# Designing a minibinder for a Planctomycetota calcium-binding protein

The target is a calcium-binding protein from Planctomycetota, or possibly one domain of it.

Target sequence: MAAAVDLSPDGLLVIEGDADNNRIWVAQSRSGERLRVSIDGRSKDFPAANISLMKIFAGPGNDAVRVSRRVEIPTQIFGGDGHDRLAAGSGPTLIEGGDGRDRIRGGKGVNVLFGGAGNDRIVGGASTDYIIGGAGNDILRGGAGDDWIFGDATNSLPEGETDPLEYARRTMDVNRGDDIIHGGRGNDMVFAGHGNDRIRGGVGNDFLHGGGGNDRIRGERGDDELIGGAGNDDLRGGLGADVIRARDGEVDVIFADRLDELFVDDIDRIVRRGDGDSTDAGDALAASV

Starting binder sequence: MDERVKKLREKAEKLLAEGKAQTFEFVYTLLDFYDAIKELKDEKERSEMIDAFLELATEGATQ

Predicted complex (target, then binder):
């Protein structure tokens, strides 16, 4: 495949790399009137007003794609195979990393970011973002805004299923990757999926679901809801009035204080945070069990 | 046109109209929609449905 840039009469700008390592840059003039597309140092200019959607296919190879923050055009970026670096502009943006170790950075607009296979690093940026790590050991950061973060999207729920934890228990799937997830600021929704995951809610009132495997979940600041899921989990509400749910028939370790509400099993170990002697772990503040 | 793709799109649109964008049901419907799109054989139809997916996701995120 040869590198190409084509603007259709209906306003679709298609940018294609080749099989080599490409550097693709999309910039917009200070006036906003011109859009410049550069591929490996060769550039073409287009009237920005004629463009309603951009699609960028980087192709095989270790590619770099950057859409300038001035660009507010809705954009789709597909990394392909290889270790890619993909950065959104400020419009609504979809990014698929593809296979390989990818680095994905969202922008100010709404982003839907798929890491794909391989050990990926994804940062959502500002605004509400949807982040799906995929297969492999991923590092996922929501950034600012109320984000939805999934460690592993291969567990799409079948028709009629609405509880990811219940579905995961029934399928007993093998480890899909150990992920590191940080919600950031805002009220975030985190589903780590299978694997032994490490989850930090950050600042805000977060929902943090470990899924399957032995997870470490820290709500941090705010009034958080922590769900350990299947496996032996380590759950810490942090600051604020947290809800901690660990009724899964497995042995969990729960670090709670008196502001927290606990839904736990008899076999779970409860450790009180910072209140002196931790041997106070025992009968919890379990709600209507 | 793929019947699964059509059903998932309609379900996502209905959930948006009902103000249910901040629910597990909507987000999983949206993700299932994308998975179904990726199975479409017709490149033009697949491309158009990816466009529709991004629009739905954007609307849901701003609701």
């Amino acid at each position: 495949m040869a590198a190409a840039v084509d603007l259709s009469p209906d306003g679709l700008l298609v940018i294609e790399g080749d099989a080599d390592n490409n550097r693709i840059w999309v910039a917009q003039s200070r006036s906003g009137e011109r859009l410049r597309v550069s591929i490996d140092g060769r550039s073409k200019d287009f009237p920005a007003a004629n463009i309603s959607l951009m699609k960028i296919f980087a192709g095989p190879g270790n590619d770099a794609v950057r859409v300038s923050r001035r660009v507010e055009i809705p954009t789709q970026i597909f990394g392909g195979d290889g270790h890619d670096r993909l950065a959104a502009g400020s419009g609504p943006t979809l990014i698929e990393g593809g296979d390989g170790r990818d680095r994905i950075r969202g922008g100010k607009g709404v982003n839907v970011l798929f890491g794909g296979a391989g050990n990926d690093r994804i940062v959502g940026g500002a605004s509400t973002d949807y982040i799906i790590g995929g297969a492999g050991n991923d590092i996922l950061r929501g950034g600012a805004g109320d984000d939805w973060i999934f460690g592993d999207a291969t567990n799409s729920l079948p028709e009629g299923e609405t509880d990811p934890l219940e579905y995961a228990r029934r399928t007993m799937d093998v480890n899909r990757g150990d992920d590191i997830i940080h919600g950031g600021r805002g009220n975030d929704m985190v589903f780590a999926g299978h694997g032994n995951d490490r989850i930090r809610g950050g600042v805000g009132n977060d929902f943090l679901h470990g899924g399957g495997g032995n997870d470490r979940i820290r709500g941090e600041r705010g009034d958080d809801e922590l769900i350990g899921g299947a496996g032996n989990d380590d759950l810490r509400g942090g600051l604020g009035a947290d809800v901690i749910r660990a009724r899964d028939g497995e042995v969990d370790v729960i670090f709670a204080d008196r502001l927290d509400e606990l839904f736990v099993d008899d076999i779970d170990r409860i450790v009180r945070r910072g209140d002196g002697d931790s041997t106070d772990a025992g009968d919890a503040l379990a709600a209507s069990v | 046109m793929d019947e699964r793709v059509k059903k998932l799109r309609e379900k996502a649109e209905k959930l948006l109209a009902e103000g249910k964008a901040q629910t597990f049901e909507f987000v999983y419907t949206l993700l299932d929609f994308y998975d179904a799109i990726k199975e479409l054989k017709d490149e033009k139809e697949r491309s158009e449905m990816i466009d529709a997916f991004l629009e739905l996701a954007t609307e849901g995120a701003t609701q």

All structures and binding effects described here are computed predictions rather than measurements.

## Binder helix 3 and the start of helix 2

In trial 1, phenylalanine in place of the binder's Leu54 is predicted to be favorable for binding. The leucine, on helix 3, rests against target Thr93 and Leu94. The ring keeps both and also reaches target Leu53, Pro74, Thr75, Gln76 and Pro92, so it probably fills this patch more completely. The variant replaces the starting binder as the reference, the best design so far, on which each new trial is built and judged.

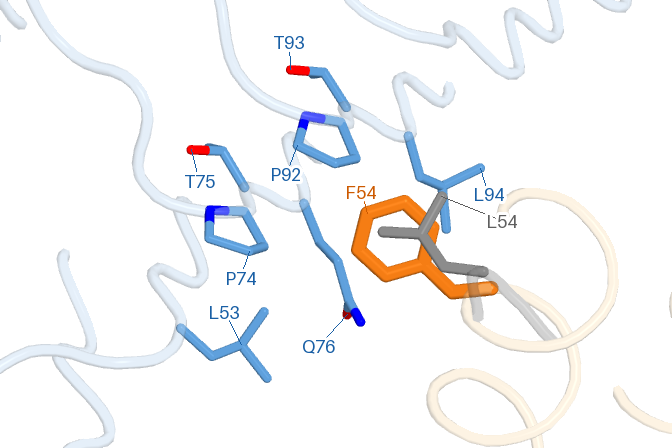
Phenylalanine (orange) in place of Leu54 (gray), with target residues in blue, including Leu53, Pro74, Pro92 and Leu94. Here and below, any dashes link polar atoms that lie close in one sampled model; a bond that most other predictions lack is treated as absent in the text.

Trial 2 puts proline in place of Phe24 and threonine in place of Ile50, and binding is expected to increase. Position 24 trades target Phe191 for Trp148, Pro164 and Leu165. It lies at the start of helix 2, where a helix often tolerates proline. Position 50, on helix 3, only grazes target Gln76, Phe78 and Leu94 with either side chain. Neither mutation can be credited alone, and both enter the reference.

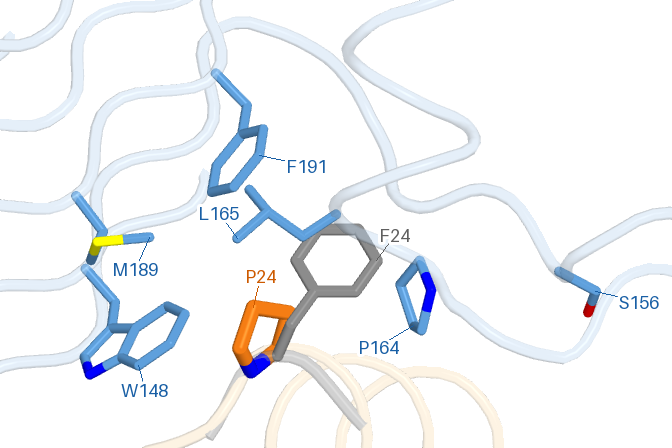
Proline in place of Phe24, with target Trp148, Pro164, Leu165 and Phe191.

Carrying phenylalanine in place of Ala61, the modelled complex of trial 3 appears far less stable than the reference. The alanine, near the end of helix 3, nestles against target Val110, Thr128 and Tyr130, and its backbone hydrogen-bonds to that tyrosine. With phenylalanine this bond disappears, as do those from binder Gln22 to target Tyr130 and Trp148. The ring may be too bulky for this arrangement, and alanine stays.

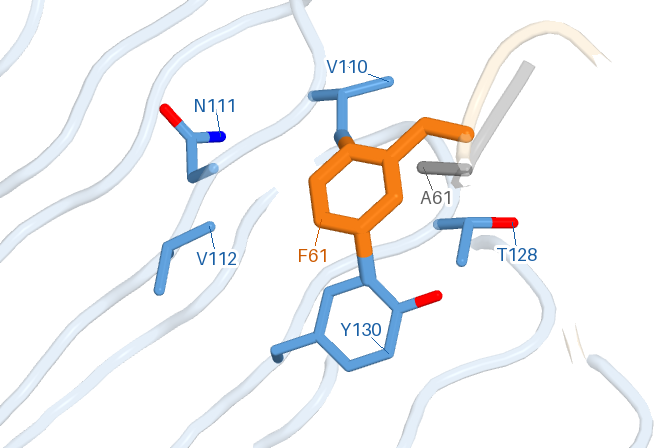
Phenylalanine in place of Ala61, with target Val110, Val112, Thr128 and Tyr130.

With glutamate in place of Phe53 in trial 4, the predicted interface is plausibly much less stable. The phenylalanine, on helix 3, lies against target Val112 and Phe114. The variant cannot be placed reliably on the target, so its contacts are unknown, but burying a charge against nonpolar side chains is usually costly. Phe53 is retained.

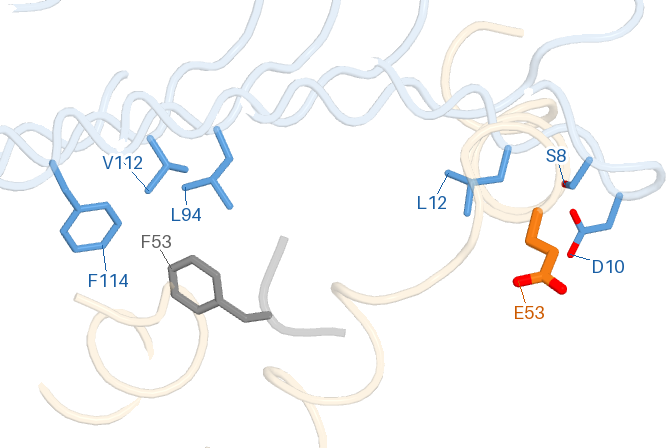
Glutamate in place of Phe53, overlaid on the reference pose, with target Leu94, Val112 and Phe114.

## Binder helix 2 and the target loop around Ser156

In trial 5, tyrosine in place of Asp32 is predicted to favor binding. The aspartate hydrogen-bonds to target Ser156, whereas the tyrosine spreads across target Thr154, Asn155, Leu157, Pro164, Tyr167 and Ala168. Binder helix 1 also engages: Arg4 bonds to the backbone of target Leu157, Leu8 touches the same leucine, and Lys11 meets target Pro164, which binder Pro24 releases. The broader packing probably outweighs the lost hydrogen bond, and Tyr32 joins the reference.

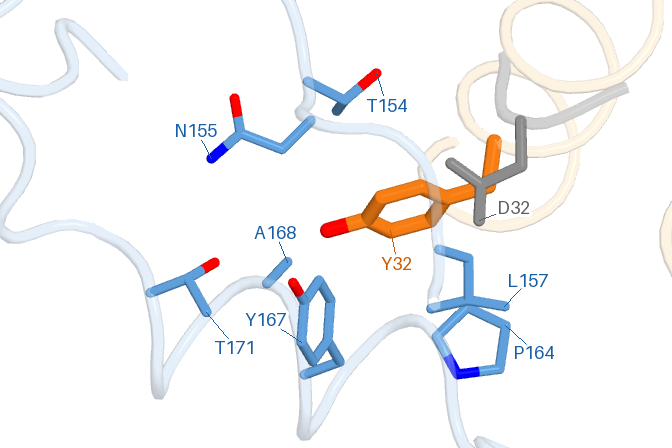
Tyrosine in place of Asp32, with target Thr154, Leu157, Pro164 and Tyr167.

Once alanine is in place of Asp35, in trial 6, binding is expected to stay level with the reference. The aspartate's hydrogen bond to target Thr154 goes, but the binder's backbone bonds to target Ser156 from position 35 and to Thr154 from position 31. These changes may cancel, and the mutation is not kept.

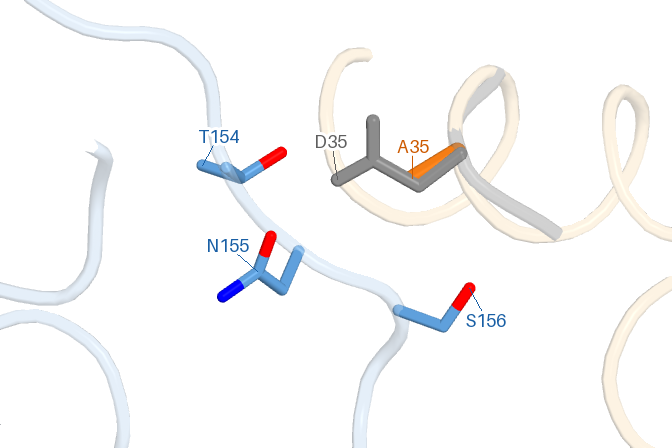
Alanine in place of Asp35, with target Thr154, Asn155 and Ser156.

With lysine in place of Glu39, the computed complex of trial 7 appears as stable as the reference. Either side chain hydrogen-bonds to target Ser156, whose hydroxyl can donate or accept, so the sign of the charge seems unimportant. Glu39 remains.

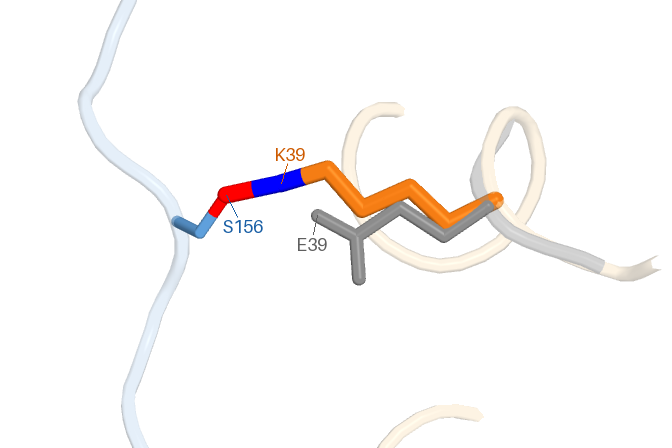
Lysine in place of Glu39, with target Ser156.

Trial 8 puts glycine in place of Leu31 and histidine in place of Glu39, and the modelled interface is plausibly far less stable. The leucine sits against target Phe114, Ile132, Phe150 and Thr154. Glycine only brushes Thr154, and the histidine scarcely reaches target Ser156. Lost nonpolar packing and glycine's tendency to loosen helices are likely causes, although the histidine may contribute. Both are dropped.

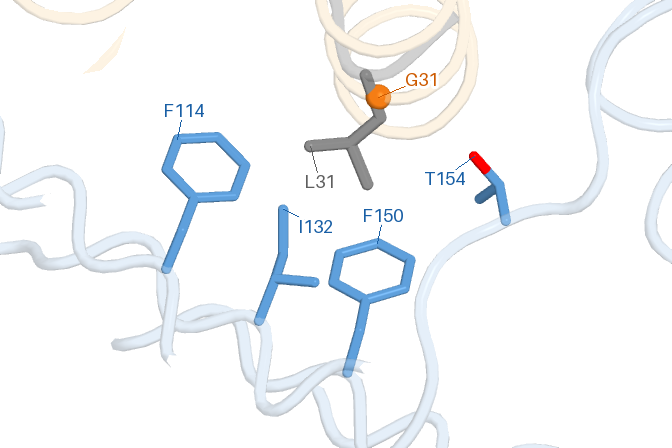
Glycine in place of Leu31, with target Phe114, Ile132, Phe150 and Thr154.

## The surroundings of target Tyr130, and binder helix 1

In trial 9, glutamate in place of Ala61 is predicted to be unfavorable for binding. It keeps the alanine's packing partners and bonds to the backbone of target Tyr130, but brings a negative charge near target Asp129. The earlier bonds to Tyr130 from the binder's backbone and Gln22 are lost. Repulsion, added bulk or both could be responsible, and the reference stands.

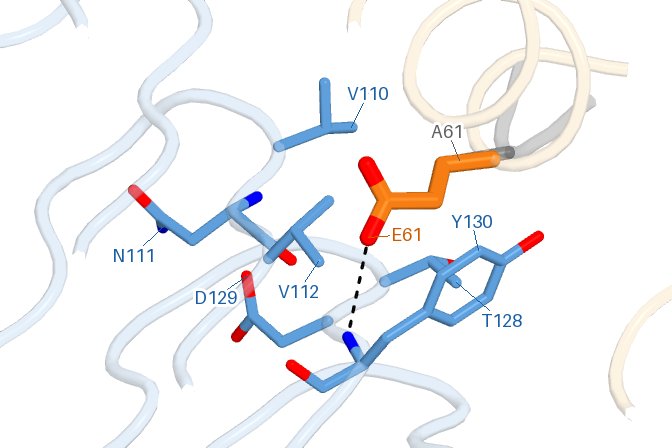
Glutamate in place of Ala61, with target Val110, Thr128, Asp129 and Tyr130.

With tryptophan in place of Val27 in trial 10, binding is expected to decrease. Both side chains reach from helix 2 to target Tyr130, Trp148 and Phe150. Tryptophan adds a hydrogen bond to Tyr130, but binder Ala61 loses its own. The larger ring may disturb an already snug fit, and valine is kept.

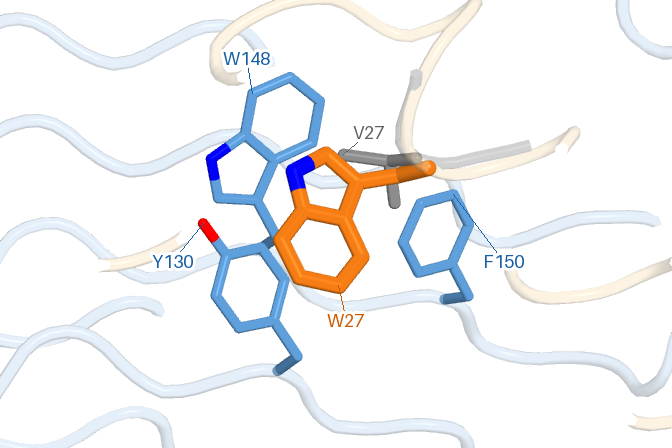
Tryptophan in place of Val27, with target Tyr130, Trp148 and Phe150.

Carrying lysine in place of Arg4 and valine in place of Gln22, the predicted complex of trial 11 appears less stable than the reference. Lysine preserves the bond to the backbone of target Leu157 and adds one to Ser156. Valine, in the loop before helix 2, cannot make the glutamine's hydrogen bonds to target Tyr130 and Trp148. That loss is the likelier cause, though it is not tested alone. Neither mutation goes forward.

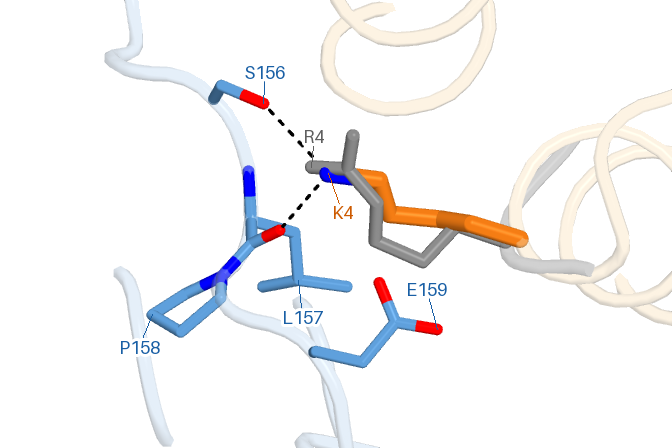
Lysine in place of Arg4, with target Ser156, Leu157 and Glu159.

After trial 12 puts threonine in place of Arg4, the computed interface is plausibly as stable as before. The arginine bonds to target Leu157 and leans on Glu159, while threonine makes no lasting contact. Those interactions therefore seem dispensable, but with no gain the reference keeps Arg4.

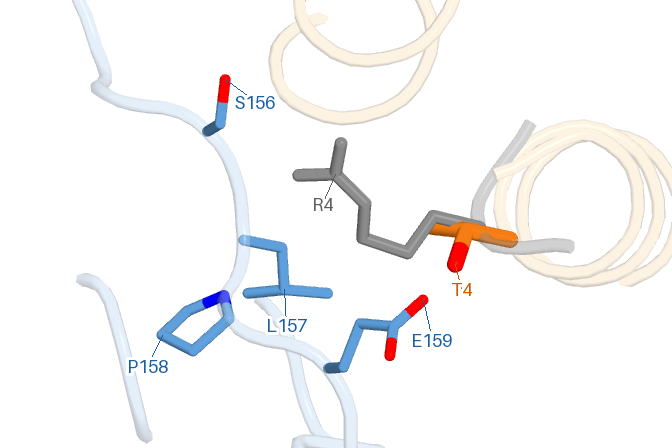
Threonine in place of Arg4, with target Leu157, Pro158 and Glu159.

In trial 13, aspartate in place of Arg4 together with lysine in place of Ala61 is predicted to be strongly unfavorable for binding. No dependable bound arrangement emerges, so contacts cannot explain the result. Aspartate might repel target Glu159, and lysine might crowd the site by target Tyr130, in keeping with the other large replacements for Ala61. The pair is discarded.

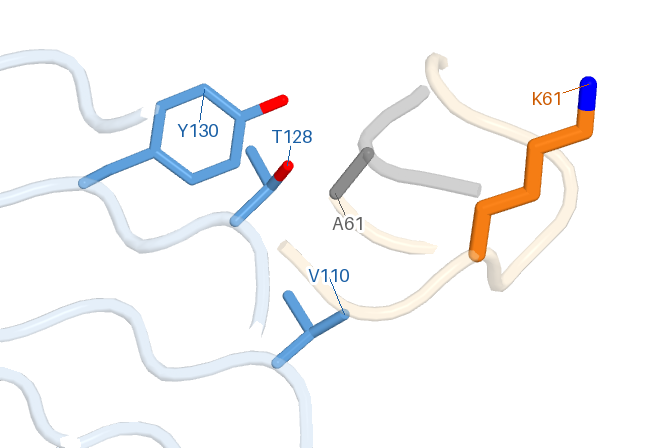
Lysine in place of Ala61, overlaid on the reference pose, with target Val110, Thr128 and Tyr130.

## Along binder helices 2 and 3

Trial 14 puts histidine in place of Tyr28 and asparagine in place of Asp35, and binding is expected to match the reference. Histidine keeps the tyrosine's contacts with target Phe150, Leu165 and Ala168, exchanging Thr154 for Pro164 and Phe191. Asparagine still bonds to target Thr154 and adds bonds to the target backbone there and at Asn155. Each seems to do much of its predecessor's job, and neither is adopted.

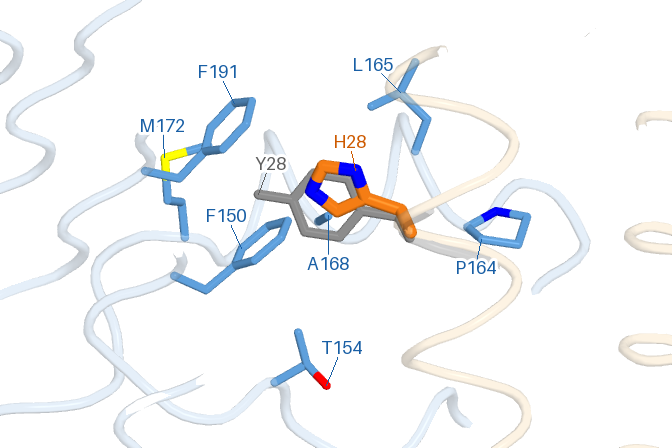
Histidine in place of Tyr28, with target Phe150, Leu165, Ala168 and Phe191.

With aspartate in place of Glu25 and tryptophan in place of Phe54, the modelled complex of trial 15 appears far less stable. Glu25 only skims target Leu165, whereas the aspartate rests on it, close to the like charge of target Asp163. Tryptophan covers the phenylalanine's patch except target Thr75. Elsewhere, binder Lys11 gains a salt bridge to Asp163, but binder Gln22 loses its bond to target Tyr130. Repulsion or an oversized ring could be at fault, and both mutations are set aside.

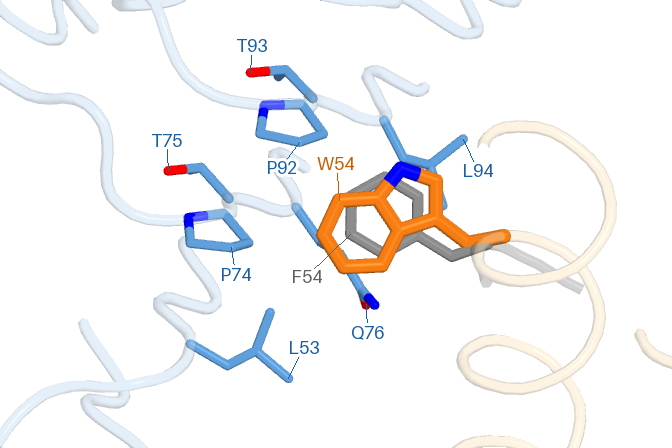
Tryptophan in place of Phe54, with target Leu53, Pro74, Thr75 and Leu94.

In trial 16, leucine in place of Ser47 leaves the predicted interface plausibly as stable as before. This helix 3 position swaps a hydrogen bond to target Lys55 for nonpolar contact with target Phe57, apparently an even trade. Serine stays.

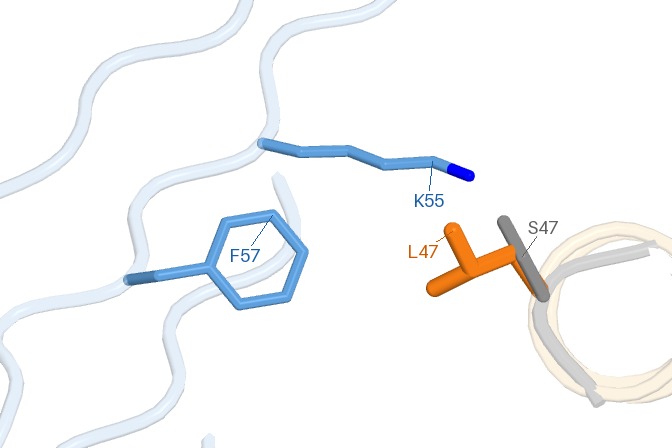
Leucine in place of Ser47, with target Lys55 and Phe57.

In trial 17, glutamine in place of Tyr32 is computed to be unfavorable for binding. Glutamine touches target Ser156 and bonds to the backbone of Leu157, but lacks the ring's contacts with Pro164, Tyr167 and Ala168. The helix 1 contacts that arrive with tyrosine in trial 5 also vanish. As with aspartate, a hydrogen bond seems a poor substitute for broad packing, and tyrosine is retained.

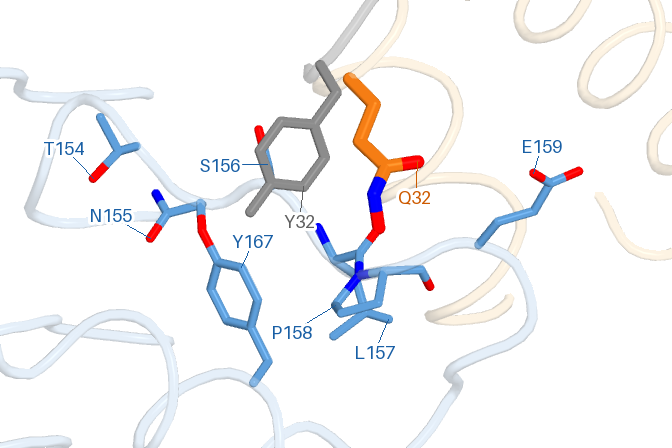
Glutamine in place of Tyr32, with target Ser156, Leu157 and Tyr167.

## The interface as a whole

The best design overall is the reference set in trial 5, which carries Pro24, Tyr32, Thr50 and Phe54 and is predicted to bind far better than the start.

Final binder sequence: MDERVKKLREKAEKLLAEGKAQTPEFVYTLLYFYDAIKELKDEKERSEMTDAFFELATEGATQ

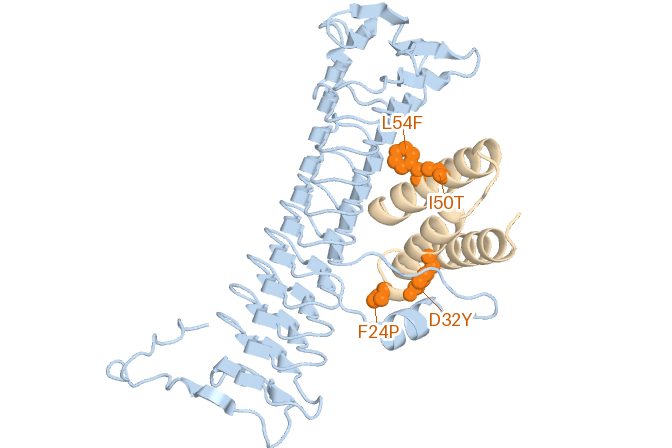
The final complex, with the target pale blue, the binder pale orange and the side chains that differ from the start as orange spheres.

The predictions favor a binder that covers the target's nonpolar strands and adjoining loops with well-sized hydrophobic side chains. The clearest gains come from aromatic rings: Phe54 on the patch around target Pro74 and Leu94, and Tyr32 by target Leu157 and Tyr167. The predictions also favor keeping Phe53, a compact valine at 27 and probably Leu31, while Pro24 and Thr50 are supported only as a pair. Around target Tyr130, they prefer a small alanine at 61 and probably a hydrogen-bonding side chain such as glutamine at 22.

Binder positions 4, 35, 39 and 47 appear more forgiving, and 28 accepts histidine alongside asparagine at 35. The changes to avoid are a negative charge at 53, extra bulk at 27 or 61, and a smaller polar residue at 32. Glycine at 31, tryptophan at 54 and aspartate at 4 or 25 are also suspect, although each is seen only alongside another mutation.